# Binder notebook: four helices against phosphocarrier protein HPr

The target is phosphocarrier protein HPr from Eubacteriales, and the binder is a 91-residue minibinder.

Target sequence: MKTATYTVTNALGIHARPAADIARFVGKHKSEVTLTNGAKKANGKSVLMITALGAKKGAEVTVTVSGEDEEEVFTQLDDMFAHGFYEE

Starting binder, the first parent sequence: SVKKNRRRIYKKYGPKEVEKEYKKTKKKLKELEPSEEVLKTLSKILDTLEFLLEKFKKNEKKVEKILEEELEIFKEIVKELEEEKKKKENQ

A model of the two together, with the target as the first chain:
């Protein structure tokens, strides 16, 4: 199991497009992914649930990855958060 | 296969085709009877789609790619809701 907490750095936060990028990537893999923003939890394969996190710039989002391909999945999610979902 | 996907539509849709697909997807959403919480989550996506569609209708073609991307995300969300409803009906 891999877990980390990220501060959202891009101006629009985790809106529909980053949510879709996460869900599409995670959906191609076997690991279970959970994203948490405060009391809200999202299945990493669900665009709707990730969008519903309401994670704006400055939000602290905890990502948990567990499965046989967890290293690859966590590495890419880490890159996404570290680069603000490749948005300003 | 020679004309594989001769119906493959690479070209962008005109405003009527994009609007038709949006309305079809919105009708499907309504038929799924989503909760108020789901509708609240979708409200910004829907507002964005309405705004982009209006600009596209006014021949602001620069918004076409963004509109299509946003429409595809909306369609993905509606598909998720449809699958969730089917799972609950099988319990």
């Amino acid at each position: 199991m891999k877990t980390a907490t990220y501060t959202v750095t891009n101006a629009l936060g985790i809106h529909a497009r980053p949510a879709a990028d996460i869900a599409r990537f995670v959906g191609k893999h076997k690991s279970e992914v959970t994203l948490t923003n405060g009391a809200k939890k999202a299945n990493g394969k669900s665009v709707l649930m990730i969008t519903a996190l309401g994670a704006k710039k400055g939000a602290e989002v905890t990502v948990t990855v567990s499965g046989e391909d967890e290293e690859e999945v966590f590495t890419q999610l880490d890159d996404m958060f570290a680069h603000g979902f490749y948005e300003e | 296969s020679v004309k594989k996907n001769r119906r493959r539509i690479y070209k962008k849709y005109g405003p009527k085709e994009v609007e038709k697909e949006y309305k079809k997807t919105k009708k499907k959403l309504k038929e799924l009877e989503p909760s108020e919480e789901v509708l609240k989550t979708l409200s910004k996506i829907l507002d964005t789609l309405e705004f982009l569609l209006e600009k596209f209708k006014k021949n602001e073609k620069k918004v076409e790619k963004i509109l299509e991307e946003e429409l595809e995300i909306f369609k993905e969300i509606v598909k998720e809701l449809e699958e969730e409803k089917k799972k609950k009906e099988n319990q």

The structures and the binding outcomes in these notes are all computed, not measured at the bench, so whether any of these designs really binds is unknown.

## Helices 3 and 4 against the target's helices

Variant 1 is Thr41Met + Glu69Trp. In the parent sequence, Thr41 on binder helix 3 touches Leu48, Thr51 and Ala52 on a target helix. Glu69, on binder helix 4, forms a salt bridge with target Arg17. Per the model, Thr41Met + Glu69Trp probably lowers affinity for the target, and by a wide margin. No reliable placement emerges for either new side chain, so there are no new contacts to read. Tryptophan carries no charge to pair with Arg17, and methionine is bulkier than threonine; either could contribute, and the pair cannot be separated. The parent sequence stays.

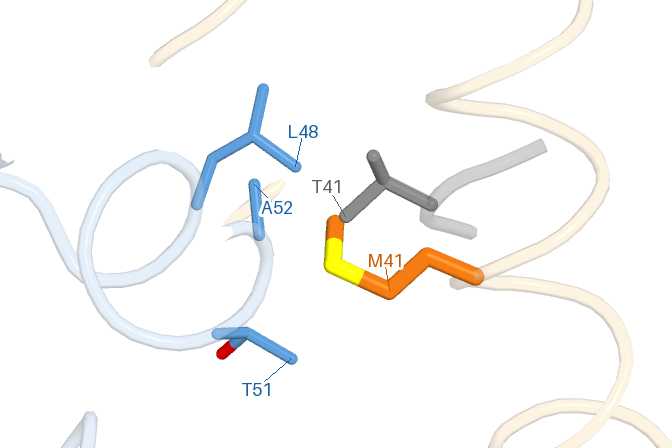
Close-up of Thr41Met with target Leu48, Thr51 and Ala52; old side chain gray, new one orange, target residues blue. Only one of the repeated predictions is pictured each time, with dashes for its possible hydrogen bonds; some don't hold up in repeat predictions, and the text doesn't count them.

Variant 2 is Glu17Lys, on binder helix 2. Glu17 has no lasting contact with the target, so this change reverses a charge away from the interface. The Glu17Lys variant is predicted to show binding on par with the parent sequence. Lys17 makes no lasting contact either. The modelled pose does shift: binder Lys44 now meets target Thr51 and Ala52 and sits near the like-charged Lys40, while Val38 loses Leu48, Ile77 loses Val47 and Glu80 loses its hydrogen bond to Ser46. These gains and losses may roughly cancel. The change is not carried forward.

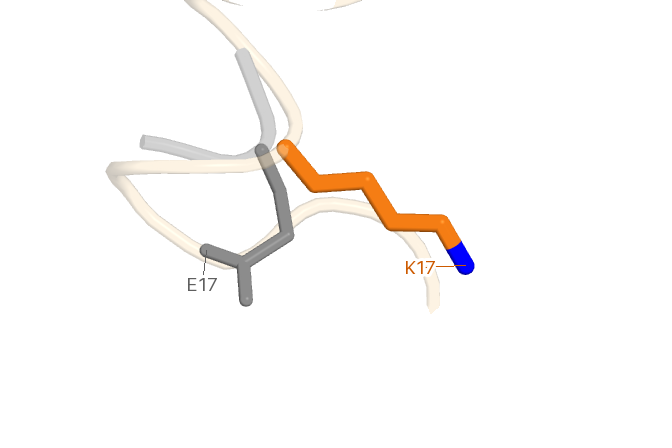
Close-up of Glu17Lys, with the old binder laid onto the new pose; no target residue is close enough to be drawn.

Variant 3 is Glu76Leu, on binder helix 4. Glu76 forms a salt bridge with Arg24 on a target helix. Carrying Glu76Leu, the binder is probably weaker than the parent sequence, a plain predicted step down. The model gives Leu76 no trustworthy position. Leucine is uncharged and cannot pair with arginine, so the lost salt bridge is a likely part of the reason. The parent sequence stays.

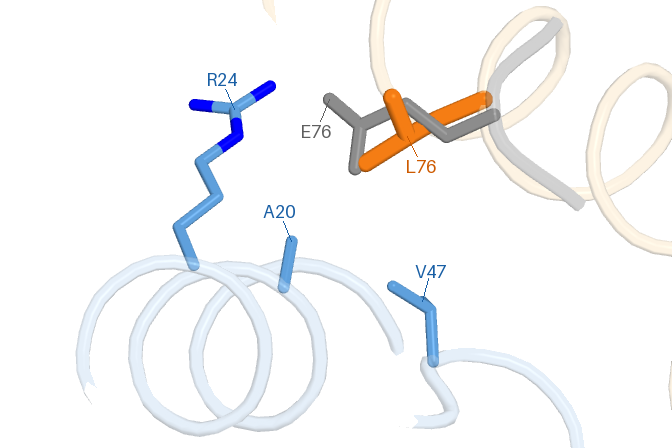
Close-up of Glu76Leu with target Ala20, Arg24 and Val47.

## Glu70 and Glu80 along helix 4

Variant 4 is Glu70Lys + Glu80Phe. Glu70 makes only slight contact with target Ala16. Glu80 does far more: it hydrogen-bonds to Ser46 and to the backbone of Val47 and Leu48, and lies against Ser46 and Val47. Glu70Lys + Glu80Phe may render the binder far less potent than the parent sequence at binding the target. Neither new side chain can be placed with confidence. Phenylalanine's side chain cannot form glutamate's hydrogen bonds, which may explain part of the drop, but Glu70Lys changes at the same time. The parent sequence stays.

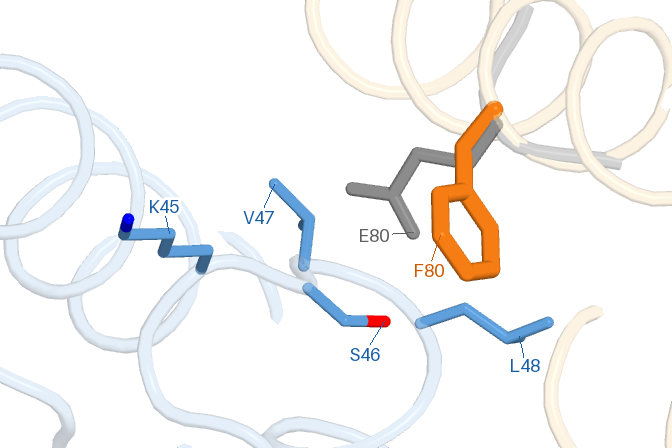
Close-up of Glu80Phe, laid onto the earlier design's pose, with target Lys45, Ser46, Val47 and Leu48.

Variant 5 returns to the same two positions in the same parent sequence, where Glu70 and Glu80 have the contacts just described. Change: Glu70Arg + Glu80Asp. Predicted effect on the binder's hold on the target: much looser. Again the model commits to no position for either residue. Aspartate keeps the negative charge of glutamate but is shorter, so it may not reach the same partners. Glu70Arg reverses a charge alongside it, and the two effects cannot be told apart. The parent sequence stays.

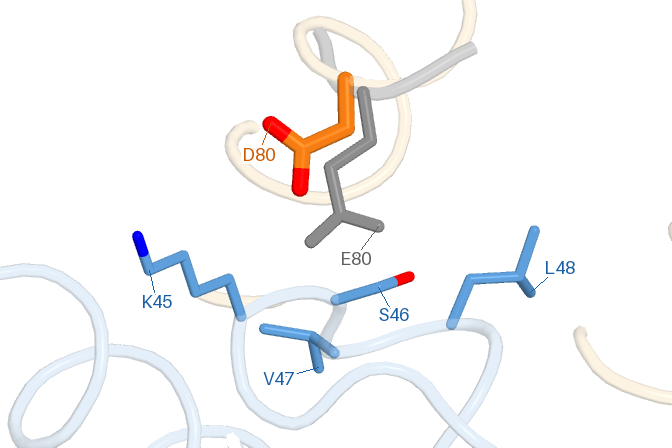
Close-up of Glu80Asp with target Lys45, Ser46, Val47 and Leu48.

## The Leu12 loop and the Ala16 surface

Variant 6 is Thr25Val + Phe51Tyr. Thr25 is on binder helix 2 and Phe51 on helix 3, and neither has a lasting target contact. The Thr25Val + Phe51Tyr variant's engagement with the target likely intensifies, by a clear step. Tyr51 now rests against Leu12 in a target loop, while Val25 still touches nothing on the target. The pose also shifts: Lys44 gains Thr51 and Ala52 and nears Lys40, while Val38 loses Leu48, Ile77 loses Val47 and Glu76 loses its salt bridge with Arg24. The new Leu12 contact may help, though neither change was tried alone. Both are carried forward in the new parent sequence.

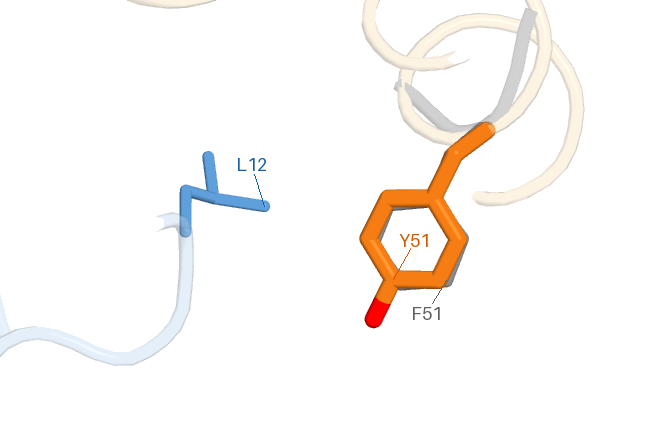
Close-up of Phe51Tyr, with the old binder laid onto the new pose, and target Leu12.

Variant 7 is Ile73Met, on binder helix 4. Ile73 lies against Ala16, Arg17 and Ala20 of a target helix. Per the model, Ile73Met probably lowers affinity for the target, by a large margin. Met73 has no dependable modelled position. Methionine is also nonpolar, so polarity is an unlikely cause; its longer, unbranched and more flexible chain may suit this spot less well. The parent sequence stays.

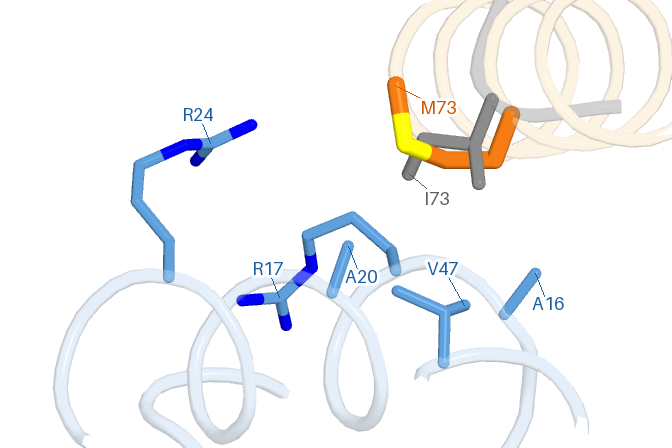
Close-up of Ile73Met with target Ala16, Arg17, Ala20, Arg24 and Val47.

Variant 8 is Ile45Val, on binder helix 3. Ile45 touches target Ala16 and Thr51. The Ile45Val variant is predicted to show much weaker binding than the parent sequence. Val45 keeps only a faint contact with Ala16 and loses Thr51, which fits a side chain one carbon smaller. In the shifted pose, Val38 regains Leu48, Ile77 regains Val47 and Glu76 regains its salt bridge with Arg24, but Lys44 loses Thr51 and Ala52 and moves away from Lys40. The regained contacts evidently do not rescue the prediction. The parent sequence stays.

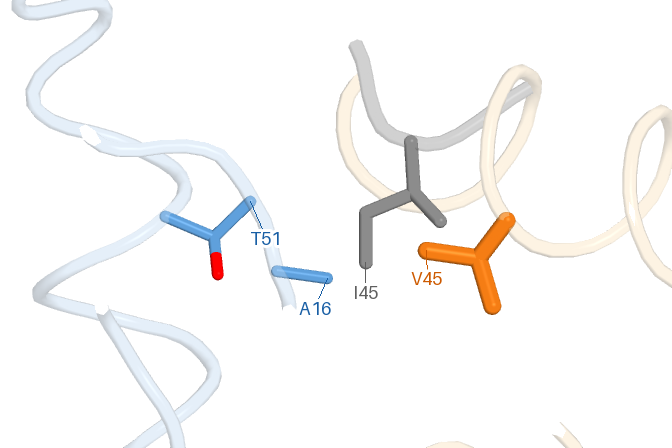
Close-up of Ile45Val with target Ala16 and Thr51.

## Lys44, Thr48 and the outer part of helix 4

Variant 9 is Lys44Val + Lys62Arg + Ile73Tyr. Lys44, on helix 3, lies against target Thr51, Ala52 and Gly54, and near the like-charged Lys40. Lys62, on helix 4, has no lasting target contact, and Ile73 covers Ala16, Arg17 and Ala20. Carrying Lys44Val + Lys62Arg + Ile73Tyr, the binder is probably far weaker than the parent sequence. None of the three new side chains is placed with confidence. Tyrosine is larger than isoleucine and has a polar hydroxyl, which may suit the Ala16 surface poorly, but three changes together leave the cause open. The parent sequence stays.

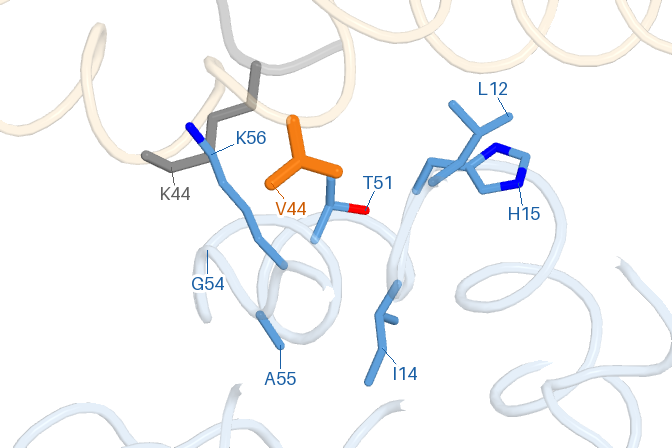
Close-up of Lys44Val with target Leu12, Ile14, His15, Thr51, Gly54, Ala55 and Lys56.

Variant 10 is Thr48Val, on binder helix 3. Thr48 lies against His15 in a target loop. Thr48Val may render the binder more potent than the parent sequence at binding the target, a clear predicted gain. Val48 keeps the His15 contact, and Glu76 again forms its salt bridge with Arg24. Valine is close to threonine in size but lacks the hydroxyl, so a less polar surface against His15 may be part of the benefit. Thr48Val joins the parent sequence.

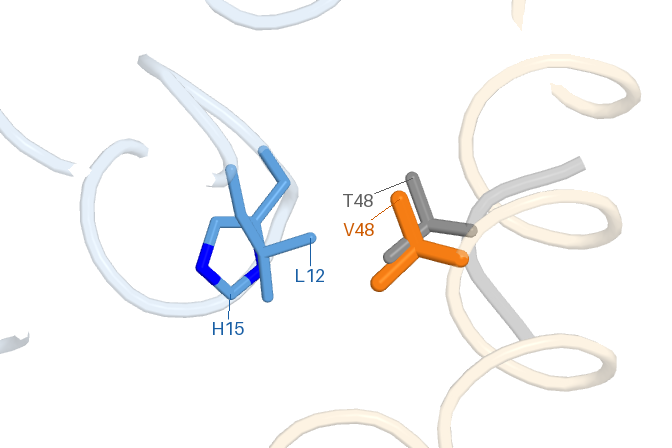
Close-up of Thr48Val with target Leu12 and His15.

Variant 11 concerns Glu60, on binder helix 4, which has no lasting contact with the target. Change: Glu60Lys. Predicted effect on the binder's hold on the target: much looser. Lys60 has no reliable modelled position, and since the old residue touched nothing on the target, the contacts do not explain the size of this drop. The parent sequence stays.

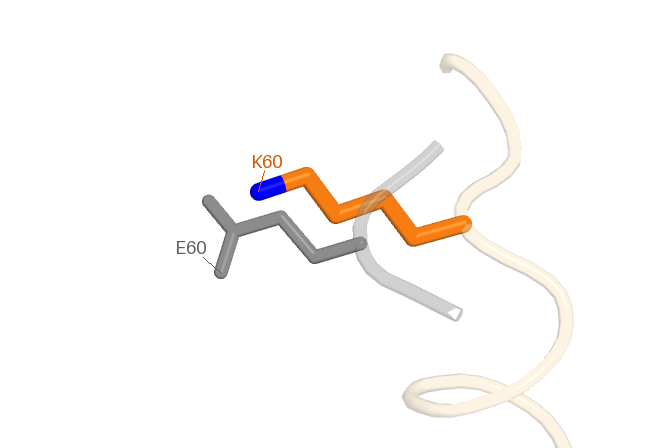
Close-up of Glu60Lys; no target residue is close enough to be drawn.

## Around His15

Variant 12 is Glu70Gln. In the current parent sequence, Glu70 is well engaged: it hydrogen-bonds to target His15 and to the backbone of Ala16 and Arg17, and lies against His15 and Ala16. The Glu70Gln variant's engagement with the target likely fades, and severely. Gln70 keeps only a marginal contact with Ala16. The pose shifts, with Val38 reaching Leu48 and Glu80 reaching Ser46, while Lys44 loses Gly54 and Ile45 loses Thr51. Glutamine is nearly the same size but uncharged, so the negative charge probably matters here. The parent sequence stays.

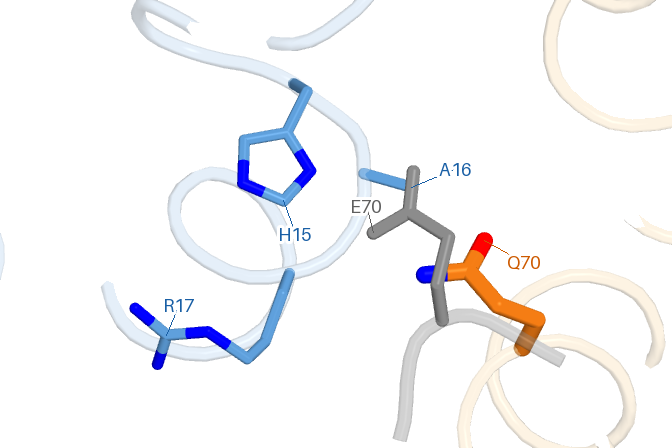
Close-up of Glu70Gln with target His15, Ala16 and Arg17.

Variant 13 is Leu67Ile + Phe74Trp, both on binder helix 4. Neither old residue has a lasting target contact. Per the model, Leu67Ile + Phe74Trp probably lowers affinity for the target, a plain loss. Trp74 does reach Ala16 and Thr51, and in the shifted pose Glu37 forms a salt bridge with Lys40 while Thr41 hydrogen-bonds to it. Thr41, however, gives up Leu48 and Thr51. The new contacts evidently do not pay for the rearrangement, and neither change can be blamed alone. The parent sequence stays.

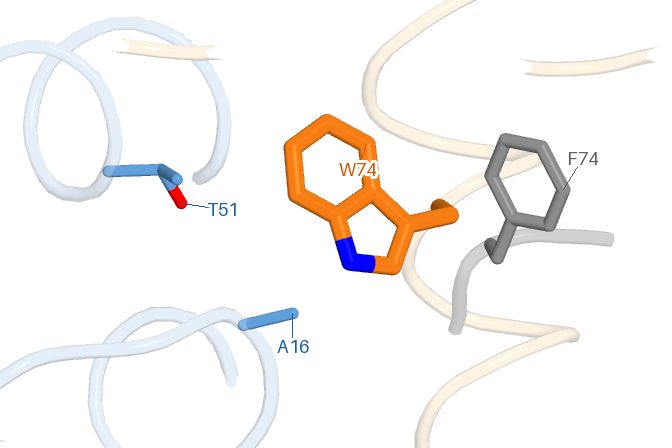
Close-up of Phe74Trp with target Ala16 and Thr51.

Variant 14 is Val48Asn, at the helix 3 position that touches His15. The Val48Asn variant is predicted to show far weaker binding than the parent sequence. Asn48 has no lasting target contact. Val38 gains Leu48 and Glu80 gains Ser46 in the shifted pose, but Ile45 loses Thr51 and Lys44 loses Gly54. Asparagine is much more polar than valine, which may make it a poor neighbor for this surface. The parent sequence stays.

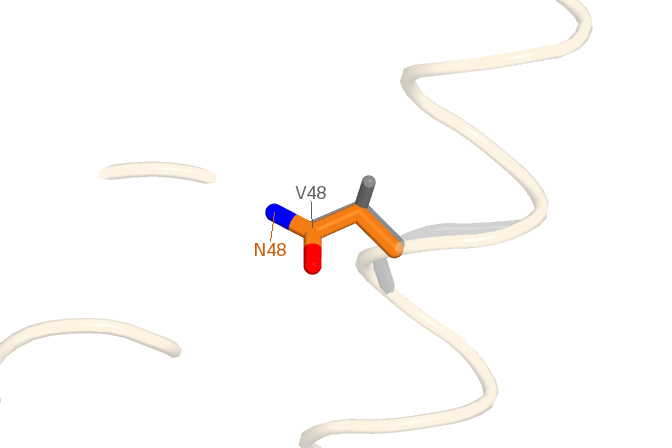
Close-up of Val48Asn, with the old binder laid onto the new pose; no target residue is close enough to be drawn.

## The Leu12 edge and helix 2

Variant 15 is Glu17Lys + Leu52Lys + Phe74Trp. Glu17 and Phe74 have no lasting target contact, and Leu52, on helix 3, only grazes Leu12. Carrying Glu17Lys + Leu52Lys + Phe74Trp, the binder is probably stronger than the parent sequence, by a clear predicted step. Lys52 now lies against Leu12, perhaps through the nonpolar part of its long chain; Lys17 and Trp74 touch nothing lasting. Val38 gains Leu48, Glu80 gains Ser46, and Lys65 moves away from the like-charged Arg17, though Glu69 loses Arg17 and Lys44 loses Gly54. The credit cannot be divided among the three changes. All are carried forward.

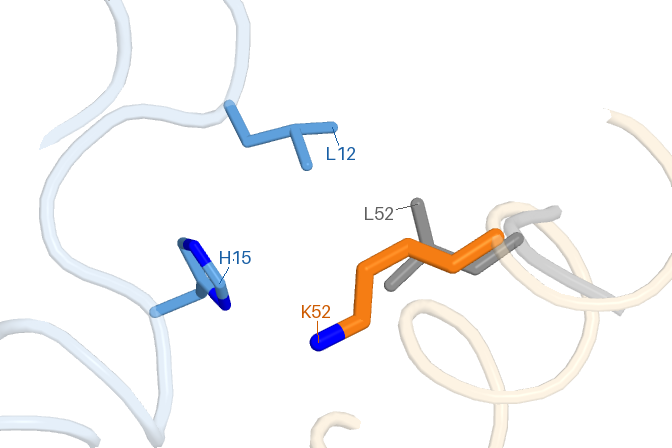
Close-up of Leu52Lys with target Leu12 and His15.

Variant 16 is Lys23Glu, on binder helix 2, where Lys23 has no lasting target contact. Lys23Glu may render the binder about as potent as the parent sequence at binding the target. Glu23 makes no lasting contact either, which fits a charge reversal away from the interface. The change is not carried forward.

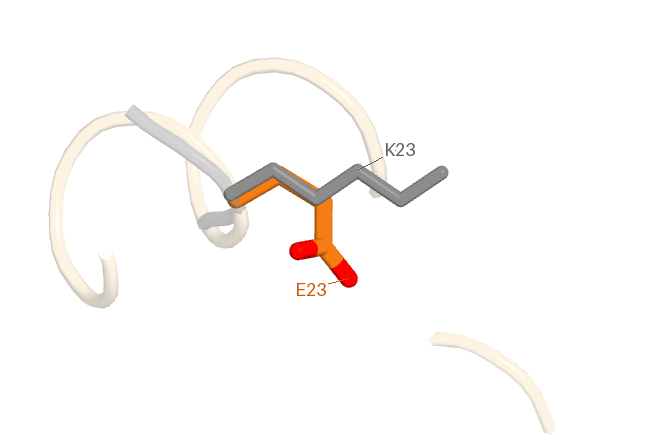
Close-up of Lys23Glu; no target residue is close enough to be drawn.

## The complete interface

The best design overall is the parent sequence left standing after Lys23Glu. It combines Glu17Lys, Thr25Val, Thr48Val, Phe51Tyr, Leu52Lys and Phe74Trp, and is predicted to bind far more strongly than the starting binder.

Final binder: SVKKNRRRIYKKYGPKKVEKEYKKVKKKLKELEPSEEVLKTLSKILDVLEYKLEKFKKNEKKVEKILEEELEIWKEIVKELEEEKKKKENQ

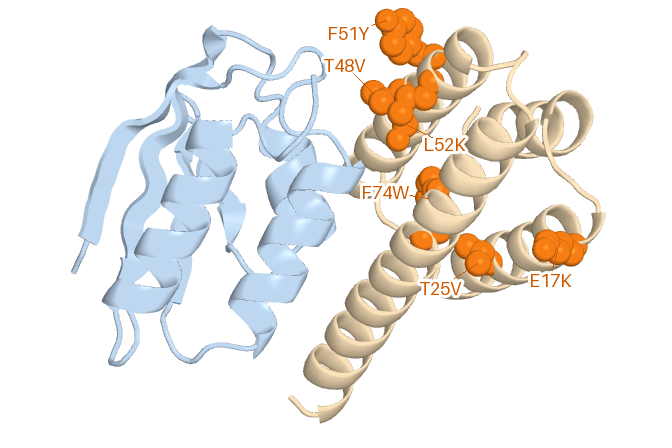
The whole final complex, target pale blue and binder pale orange, with the side chains that differ from the start as orange spheres.

## What this target wants from a binder

The predictions favor a nonpolar core on helices 3 and 4. Ile73 against Ala16, Arg17 and Ala20, and Ile45 against Ala16 and Thr51, are best left as isoleucine: methionine at 73 and valine at 45 each carry a large predicted cost alone. Val38, Ile77 and Leu81 cover the Val47 and Leu48 area in the final model, but were never changed.

Facing His15, position 48 favors valine over either threonine or asparagine in the predictions. Near Leu12, Tyr51 and Lys52 appear in improved designs, but each arrived with other changes, so their own value is unproven.

Acidic side chains matter on helix 4. Glu76 pairs with Arg24, and leucine there is predicted to be worse, although one improved design lacked that salt bridge. Glu70 should keep its charge, since glutamine alone is predicted to be costly. Glu80 bonds around Ser46 and Val47; both replacements failed in the predictions, but always alongside a change at 70.

The predictions advise against removing those charges, trimming or reshaping the isoleucines, or placing a strongly polar side chain at 48. Distance from the target is no guarantee of safety: changes at 17 and 23 alone were predicted to be neutral, yet Glu60Lys was predicted to be very costly, for reasons the contacts do not show.